# Swapping side chains on a minibinder for a PemK/MazF toxin

The target was a bacterial PemK/MazF family toxin from a type II toxin-antitoxin system.

Target sequence: MFPSLITPGVKPRPALVVSADRFHRDLPDVIVCPISSQPRYYRRPGRGDSPLRDWQAVGLRYPSTVRISKLLAVDRRIVRKGLGMLSSQDLAKVDTGLQQALGLD

Starting minibinder: GEEELEAAIEALQAVLAKVSFEEVKGKSNKAIRRAIKELEDAIDQGSEFQERVIENGEEIDDEKEEKLYALMHAVSRIIVKLEAVLARRAAQ

The two are predicted to dock like this:
């Protein structure tokens, strides 16, 4: 999983690419979770919100949250720029949240 | 739109002008929780607008959008400080 900017609308927005590398080699699709810097999602996280502990290492300006409930597939052409890295702790939390959201736990 | 963005900015500016951490930090727990609620309501207004903008792919002014985020986080920092006061009192 790696954070990137995506452009589903008119502006680049941060998102976490959660689809595997081998998936990307065979398909034009990328599966992402949007990343939100709105305080409501880290102050009062709901089911499917994964606040980042180490959001600064990603290169984000504000404390931010992975919105697992907003999981979507996009064309790889809208994935523009790579960002920094999620910590192993943040990756583990997102992985657990994805399994729970998809009933894979 | 732009009118809703300006309203969200104005609501956040209003609570920043009204609620001072230095003034509120010495008040009762009830008064502090009331201040936190007011600050949260202003953040929620900005958040609801931003959610709609992102979901619909709406075009809005970049400088005003950044101002909205900066104001929401400034308000959030006051909330965090006030919550720390409540937590410290509860530990005594």
């Amino acid at each position: 999983m790696f954070p990137s900017l995506i452009t589903p609308g008119v502006k680049p927005r941060p998102a976490l690419v959660v689809s595997a590398d081998r998936f990307h080699r065979d398909l034009p699709d990328v599966i992402v979770c949007p990343i939100s810097s709105q305080p409501r999602y880290y102050r009062r996280p709901g089911r499917g919100d994964s606040p980042l502990r180490d959001w600064q290492a990603v290169g984000l300006r504000y404390p931010s949250t992975v919105r697992i409930s907003k999981l979507l597939a996009v064309d790889r052409r809208i994935v523009r720029k790579g960002l920094g890295m999620l910590s192993s702790q943040d990756l583990a939390k997102v992985d657990t949240g994805l399994q729970q959201a998809l009933g894979l736990d | 739109g732009e009118e809703e963005l300006e309203a969200a900015i104005e609501a956040l500016q209003a609570v920043l002008a009204k609620v001072s951490f230095e003034e509120v930090k010495g008040k009762s727990n009830k008064a502090i929780r009331r201040a936190i609620k007011e600050l949260e309501d202003a953040i929620d207004q900005g958040s609801e607008f931003q959610e709609r903008v992102i979901e619909n792919g709406e075009e809005i002014d970049d400088e005003k959008e950044e101002k909205l985020y900066a104001l929401m986080h400034a308000v959030s920092r006051i909330i965090v400080k006030l919550e720390a006061v409540l937590a410290r009192r509860a530990a005594q």

All structures and binding outcomes here are computed predictions rather than measurements.

## Round 1: E59Q

E59Q probably left binding just as tight, according to the prediction. This binder loop residue rested against the target's V10 as either glutamate or glutamine, and a nonpolar valine has little use for a neighbor's charge. The starting design remained the incumbent, the best design so far.

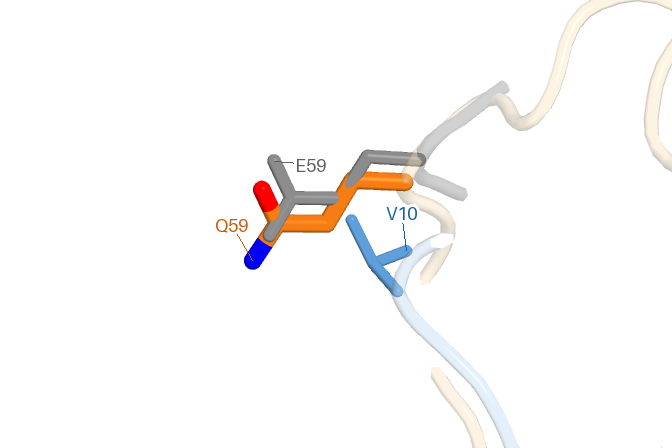
E59Q beside target V10, with the old side chain in gray, the new one in orange and the target residue in blue. Throughout, dashed lines are the polar contacts of just the one model drawn; the description keeps to bonds found in a majority of the models.

## Round 2: E48D

With E48D, the binder was predicted to hold the target more firmly. Glutamate at this helix 3 position had only grazed target R40, whereas aspartate formed a salt bridge with it. The shorter side chain apparently placed the same charge more usefully. Binder Q50 and Y69 also settled against target Q38, and the swap was kept.

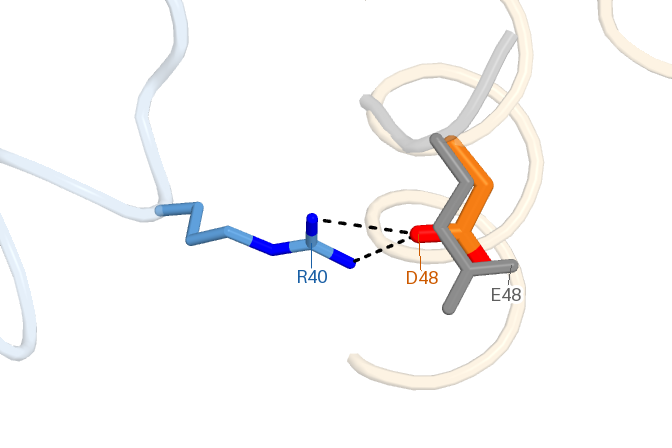
E48D beside target R40.

## Round 3: D44H/D48G/E83K

D44H/D48G/E83K appeared to leave predicted affinity far lower. Binder D44 and D48 had paired with target R40, and binder E83 with target R43. The variant could not be placed reliably, so its contacts are unknown, but stripping acids from an arginine-rich site was a plausible cause. The incumbent stayed.

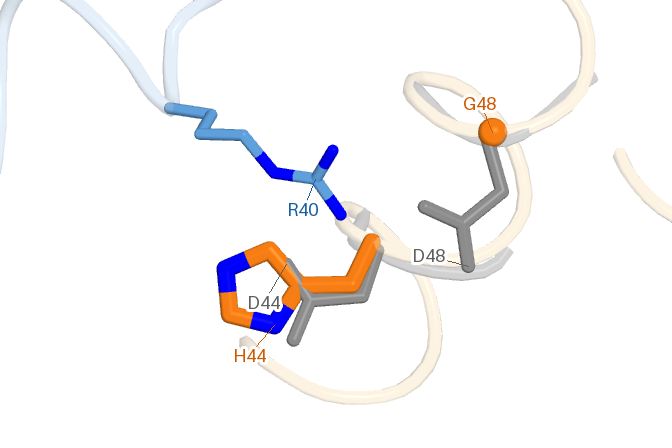
D44H and D48G near target R40, with the variant laid onto the incumbent's pose.

## Round 4: I54F

Versus the incumbent, I54F was predicted to bind worse. The helix 3 isoleucine had brushed target R13 and Q38, while phenylalanine found no lasting contact. Packing between binder Q50 and target Q38 also disappeared, as did that between binder E66 and target R61. The ring may have fitted poorly, and it was dropped.

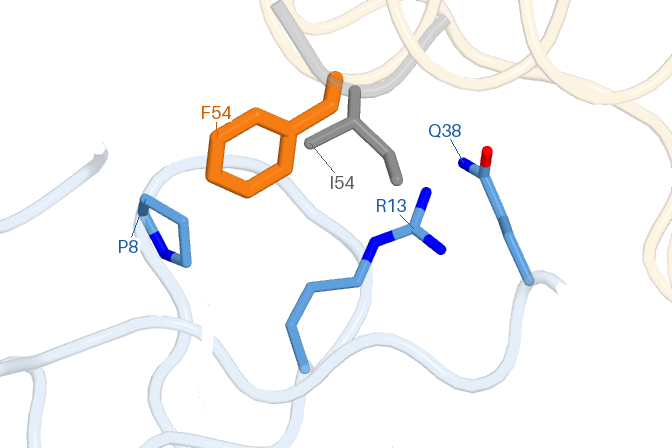
I54F with target P8, R13 and Q38.

## Round 5: E58I

The computed effect of E58I on binding was negligible. The binder's loop glutamate had only skimmed target V10, and isoleucine made no consistent contact. There seemed to be little to gain or lose here, and the incumbent stood.

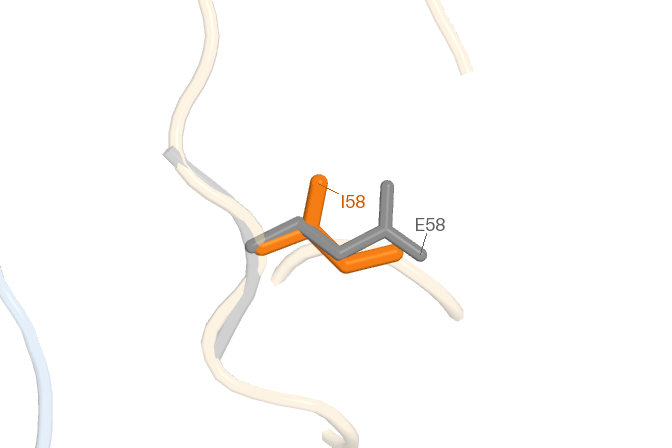
E58I, with no target residue close enough to be drawn.

## Round 6: M72V

For this binder, M72V greatly hindered predicted binding. Both side chains reached target P39 from helix 4, but binder Q50 came off target Q38, and binder E51 lost its hydrogen bond to target Y41, while other contacts formed. A short, branched valine may have seated the helices differently from flexible methionine. M72 was retained.

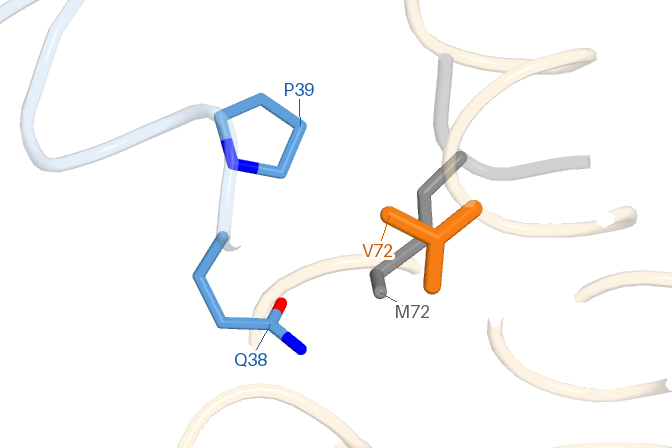
M72V with target Q38 and P39.

## Round 7: E58F/E66R/E83I

E58F/E66R/E83I was expected to leave the binder attached far less tightly, and yielded no trustworthy pose. Binder E58 had been marginal, but E66 had engaged target R61 and Y62, and E83 had paired with target R43. An arginine facing R61 could have been repelled, though no swap could be blamed alone. All were discarded.

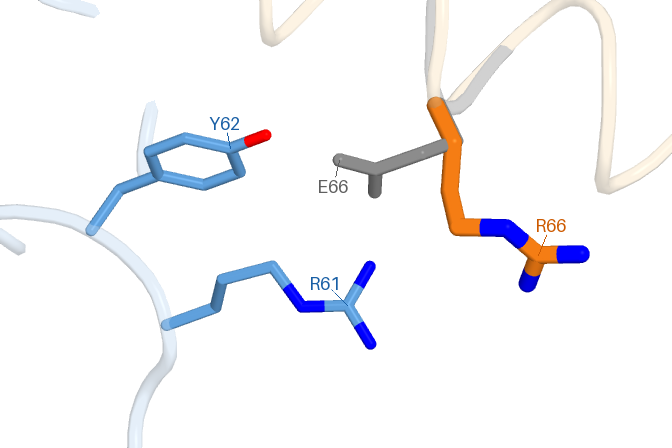
E66R near target R61 and Y62, with the variant laid onto the incumbent's pose.

## Round 8: I43D

With I43D, the modelled binder held the target more firmly. Isoleucine had made no stable contact from this part of helix 3, while aspartate formed a salt bridge with target R43. That arginine left binder E40 and E83, gaining a hydrogen bond to binder S76 and packing against V80. The new acid may have given it a snugger berth. This became the incumbent.

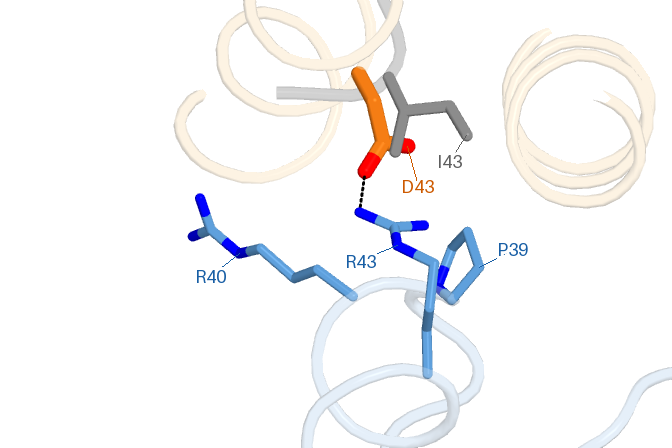
I43D with target P39, R40 and R43.

## Round 9: Y69Q

Y69Q seemed to leave computed affinity lower. The helix 4 tyrosine had lain across target S37, Q38 and Y62. Glutamine still touched Y62 and hydrogen-bonded to S37, but both it and binder Q50 lost their packing on Q38. New polar contacts apparently could not replace the broad ring, so Y69 stayed.

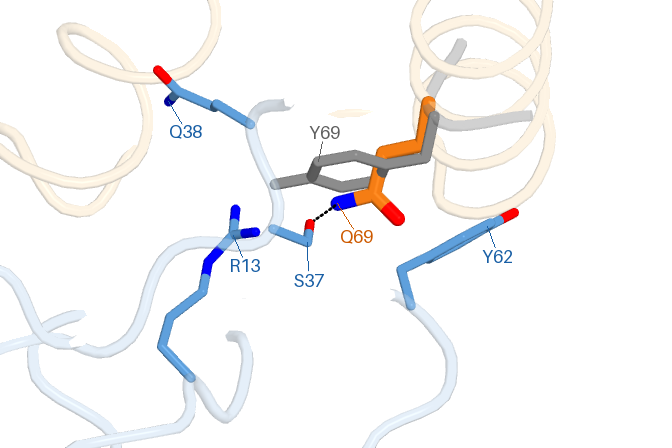
Y69Q with target R13, S37, Q38 and Y62.

## Round 10: S47Q/H73S/I79L

Against the incumbent, S47Q/H73S/I79L was predicted to bind far worse. Binder S47 and I79 had leaned on target R40 and R43, respectively. Binder H73 had hydrogen-bonded to the backbone of target S37 while nestling against P39 and Y62. With no dependable structure for the variant, the cause remained open, and the swaps were set aside.

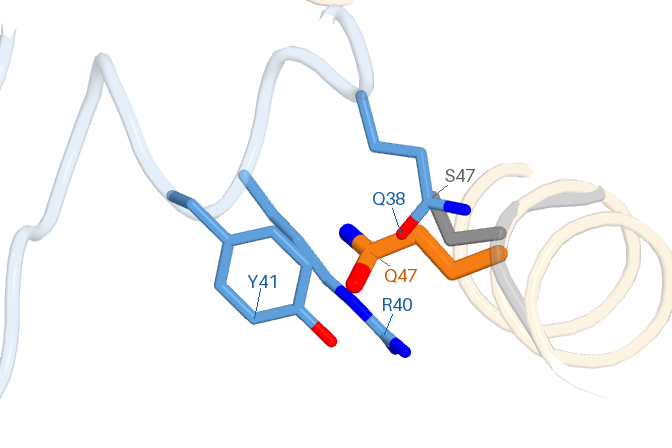
S47Q near target Q38, R40 and Y41, with the variant laid onto the incumbent's pose.

## Round 11: E66W

Modelled target engagement after E66W was comparable to the incumbent's. On helix 4, tryptophan gave up the salt bridge to target R61 and the hydrogen bond to target Y62, but stayed packed against both. Its large aromatic face may have made up the difference. The swap was not carried forward.

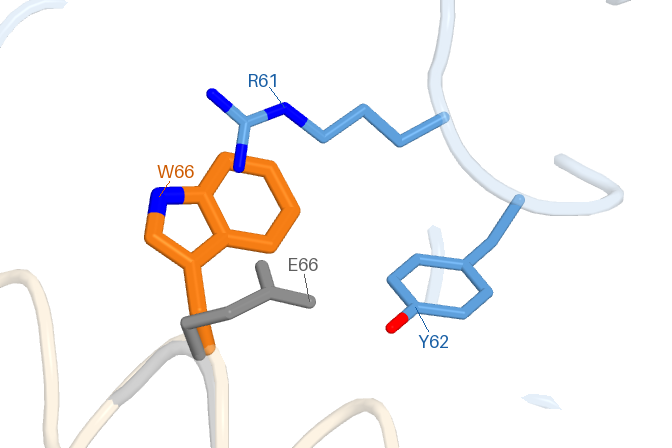
E66W with target R61 and Y62.

## Round 12: D43E/Q50L/E51D

D43E/Q50L/E51D, all in helix 3, helped predicted binding. Binder E43 kept the salt bridge to target R43 and, being longer, also reached P39. Binder L50 offered a nonpolar surface to target Q38. Binder D51 gave up target R67, kept its bonds to R40 and Y41, and added a hydrogen bond to Q38.

Binder S47 and M72 also gained contacts with Q38, suggesting a closer fit around that glutamine. The credit could not be divided, and all three swaps entered the incumbent.

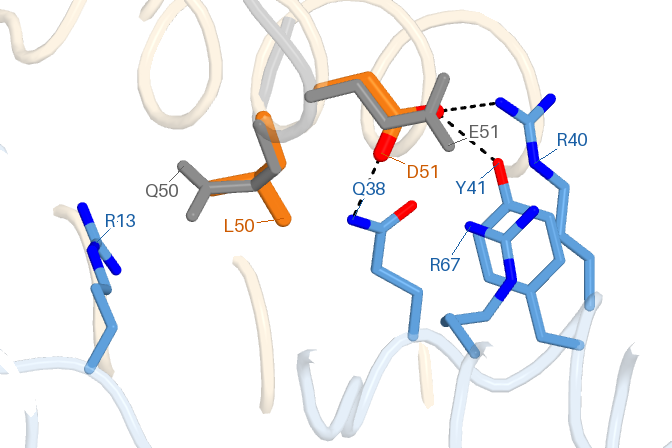
E51D and Q50L with target R13, Q38, R40, Y41 and R67.

## Round 13: S47Q/D62Q/H73Y

By the prediction, S47Q/D62Q/H73Y probably left binding far looser. Binder Q47 spread across target Q38, R40 and Y41, and binder Y73 reached target P63. However, Q62 lost the salt bridge to target K11, and binder D48 and D51 lost theirs to target R40. The bulkier residues may have gained contact at the expense of charge pairing. None was kept.

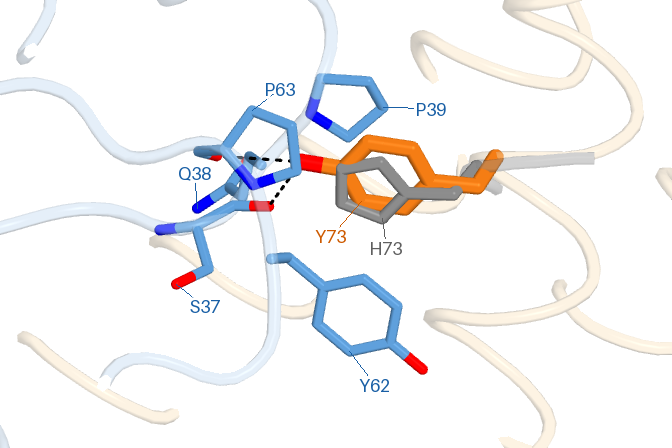
H73Y with target S37, Q38, P39, Y62 and P63.

## Round 14: L50D

With L50D, the binder was computed to hold the target much less firmly. Aspartate still touched target Q38 and added a hydrogen bond to target S36, but binder S47 and D51 lost theirs to Q38. D51 picked up target R67 and K70. Tucking a charge into leucine's place was probably costly, and L50 stayed.

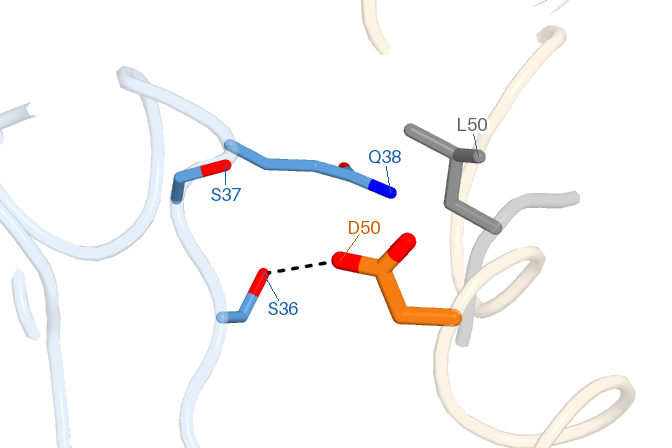
L50D with target S36, S37 and Q38, with the old binder laid onto the new pose.

## Round 15: E40D/D51L/A70T

E40D/D51L/A70T appeared to leave expected affinity much lower, with no convincing bound arrangement. Binder E40 had paired with target R44, and binder A70 had scarcely met target Y62. Leucine could not reproduce D51's polar bonds to target Q38, R40 and Y41, making it a likely but unproven culprit. The incumbent was unchanged.

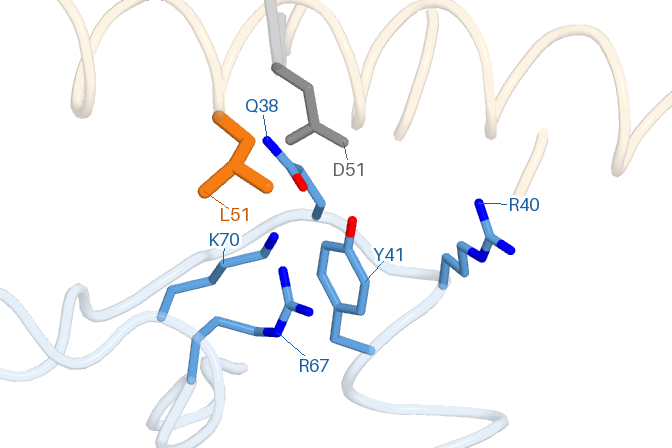
D51L with target Q38, R40, Y41, R67 and K70.

## Round 16: H73K

Compared with the incumbent, H73K was predicted to bind far worse. Lysine kept contact with target Y62 but lost P39 and the hydrogen bond to the S37 backbone. Binder D51 also lost its salt bridge to target R40. This site seemed to suit a compact, hydrogen-bonding ring better than a long, charged chain, and H73 was retained.

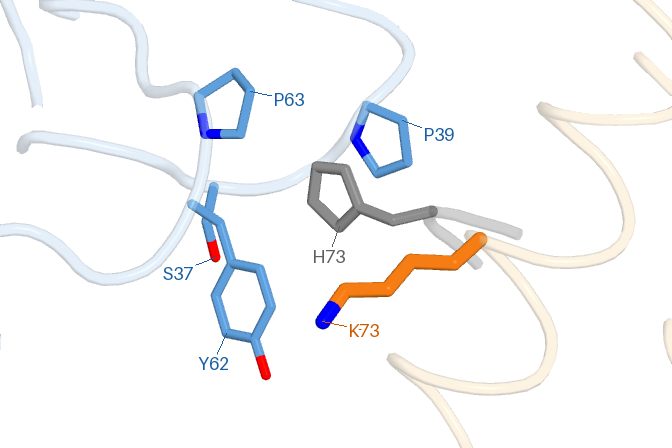
H73K with target S37, P39, Y62 and P63.

## Round 17: D48N/I54Y/H73N

D48N/I54Y/H73N reduced computed target engagement. Binder N48 held target R40 by a hydrogen bond instead of a salt bridge. Binder N73 still met target P39 and Y62 but missed the S37 backbone. Binder Y54 added a hydrogen bond to target R13, apparently without offsetting the other changes. The set was dropped.

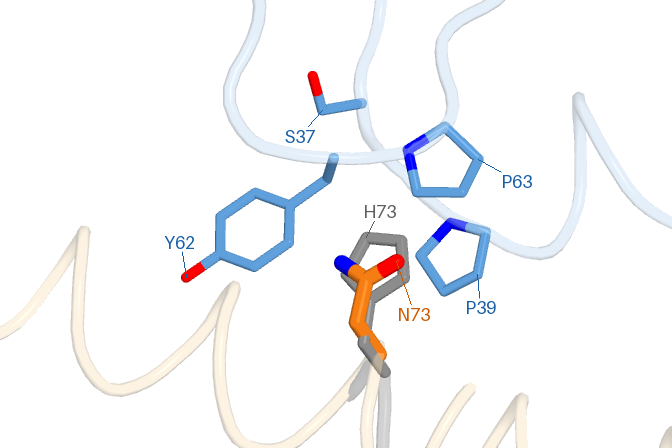
H73N with target S37, P39, Y62 and P63.

## Round 18: E65Q

For this binder, E65Q was predicted to be binding-neutral. The helix 4 glutamate had formed salt bridges with target K11 and R13, whereas glutamine merely rested against K11. The contacts did not explain why this cost so little. The incumbent kept E65.

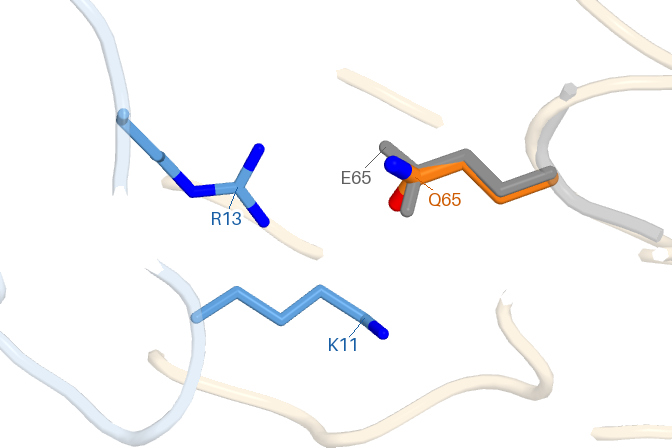
E65Q with target K11 and R13.

## What this target wants from a binder

The best design came from round 12. It differed from the start by I43E/E48D/Q50L/E51D and was predicted to bind far better, with a confidently modelled interface.

Final minibinder: GEEELEAAIEALQAVLAKVSFEEVKGKSNKAIRRAIKELEDAEDQGSDFLDRVIENGEEIDDEKEEKLYALMHAVSRIIVKLEAVLARRAAQ

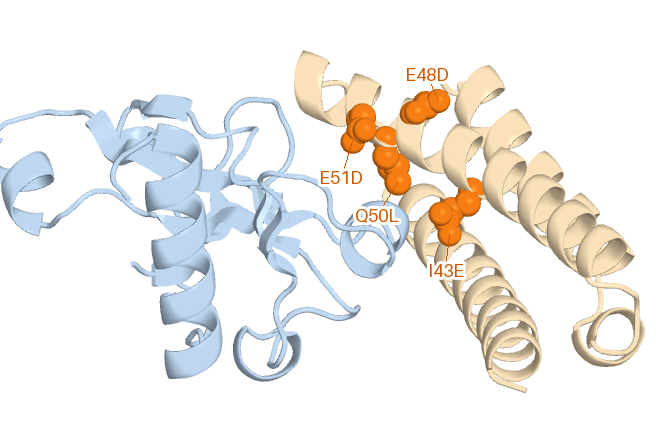
The final complex, with the target in pale blue, the binder in pale orange and the side chains that differ from the start as orange spheres.

The predictions favored well-placed acids along the binder's helix 3: one at position 43 for target R43, and aspartates at 44, 48 and 51 around target R40. Length mattered alongside charge, as E48D showed. Around target Q38, the preferred combination was a small serine at binder position 47, an uncharged leucine at 50 and a hydrogen-bonding aspartate at 51.

On helix 4, they favored shape: a broad tyrosine at 69, a flexible methionine at 72 and a histidine at 73 bonded to the target's backbone. Together these covered target S37, Q38, P39 and Y62. Binder positions 58, 59, 65 and 66 each tolerated the single swap tried, so not every modelled salt bridge was essential.

The predictions argued against an acid at binder position 50, phenylalanine at 54, glutamine at 69, valine at 72 and lysine at 73. Every variant that replaced H73, or removed an acid facing target R40, also lost predicted affinity, though most of that evidence came from combined swaps.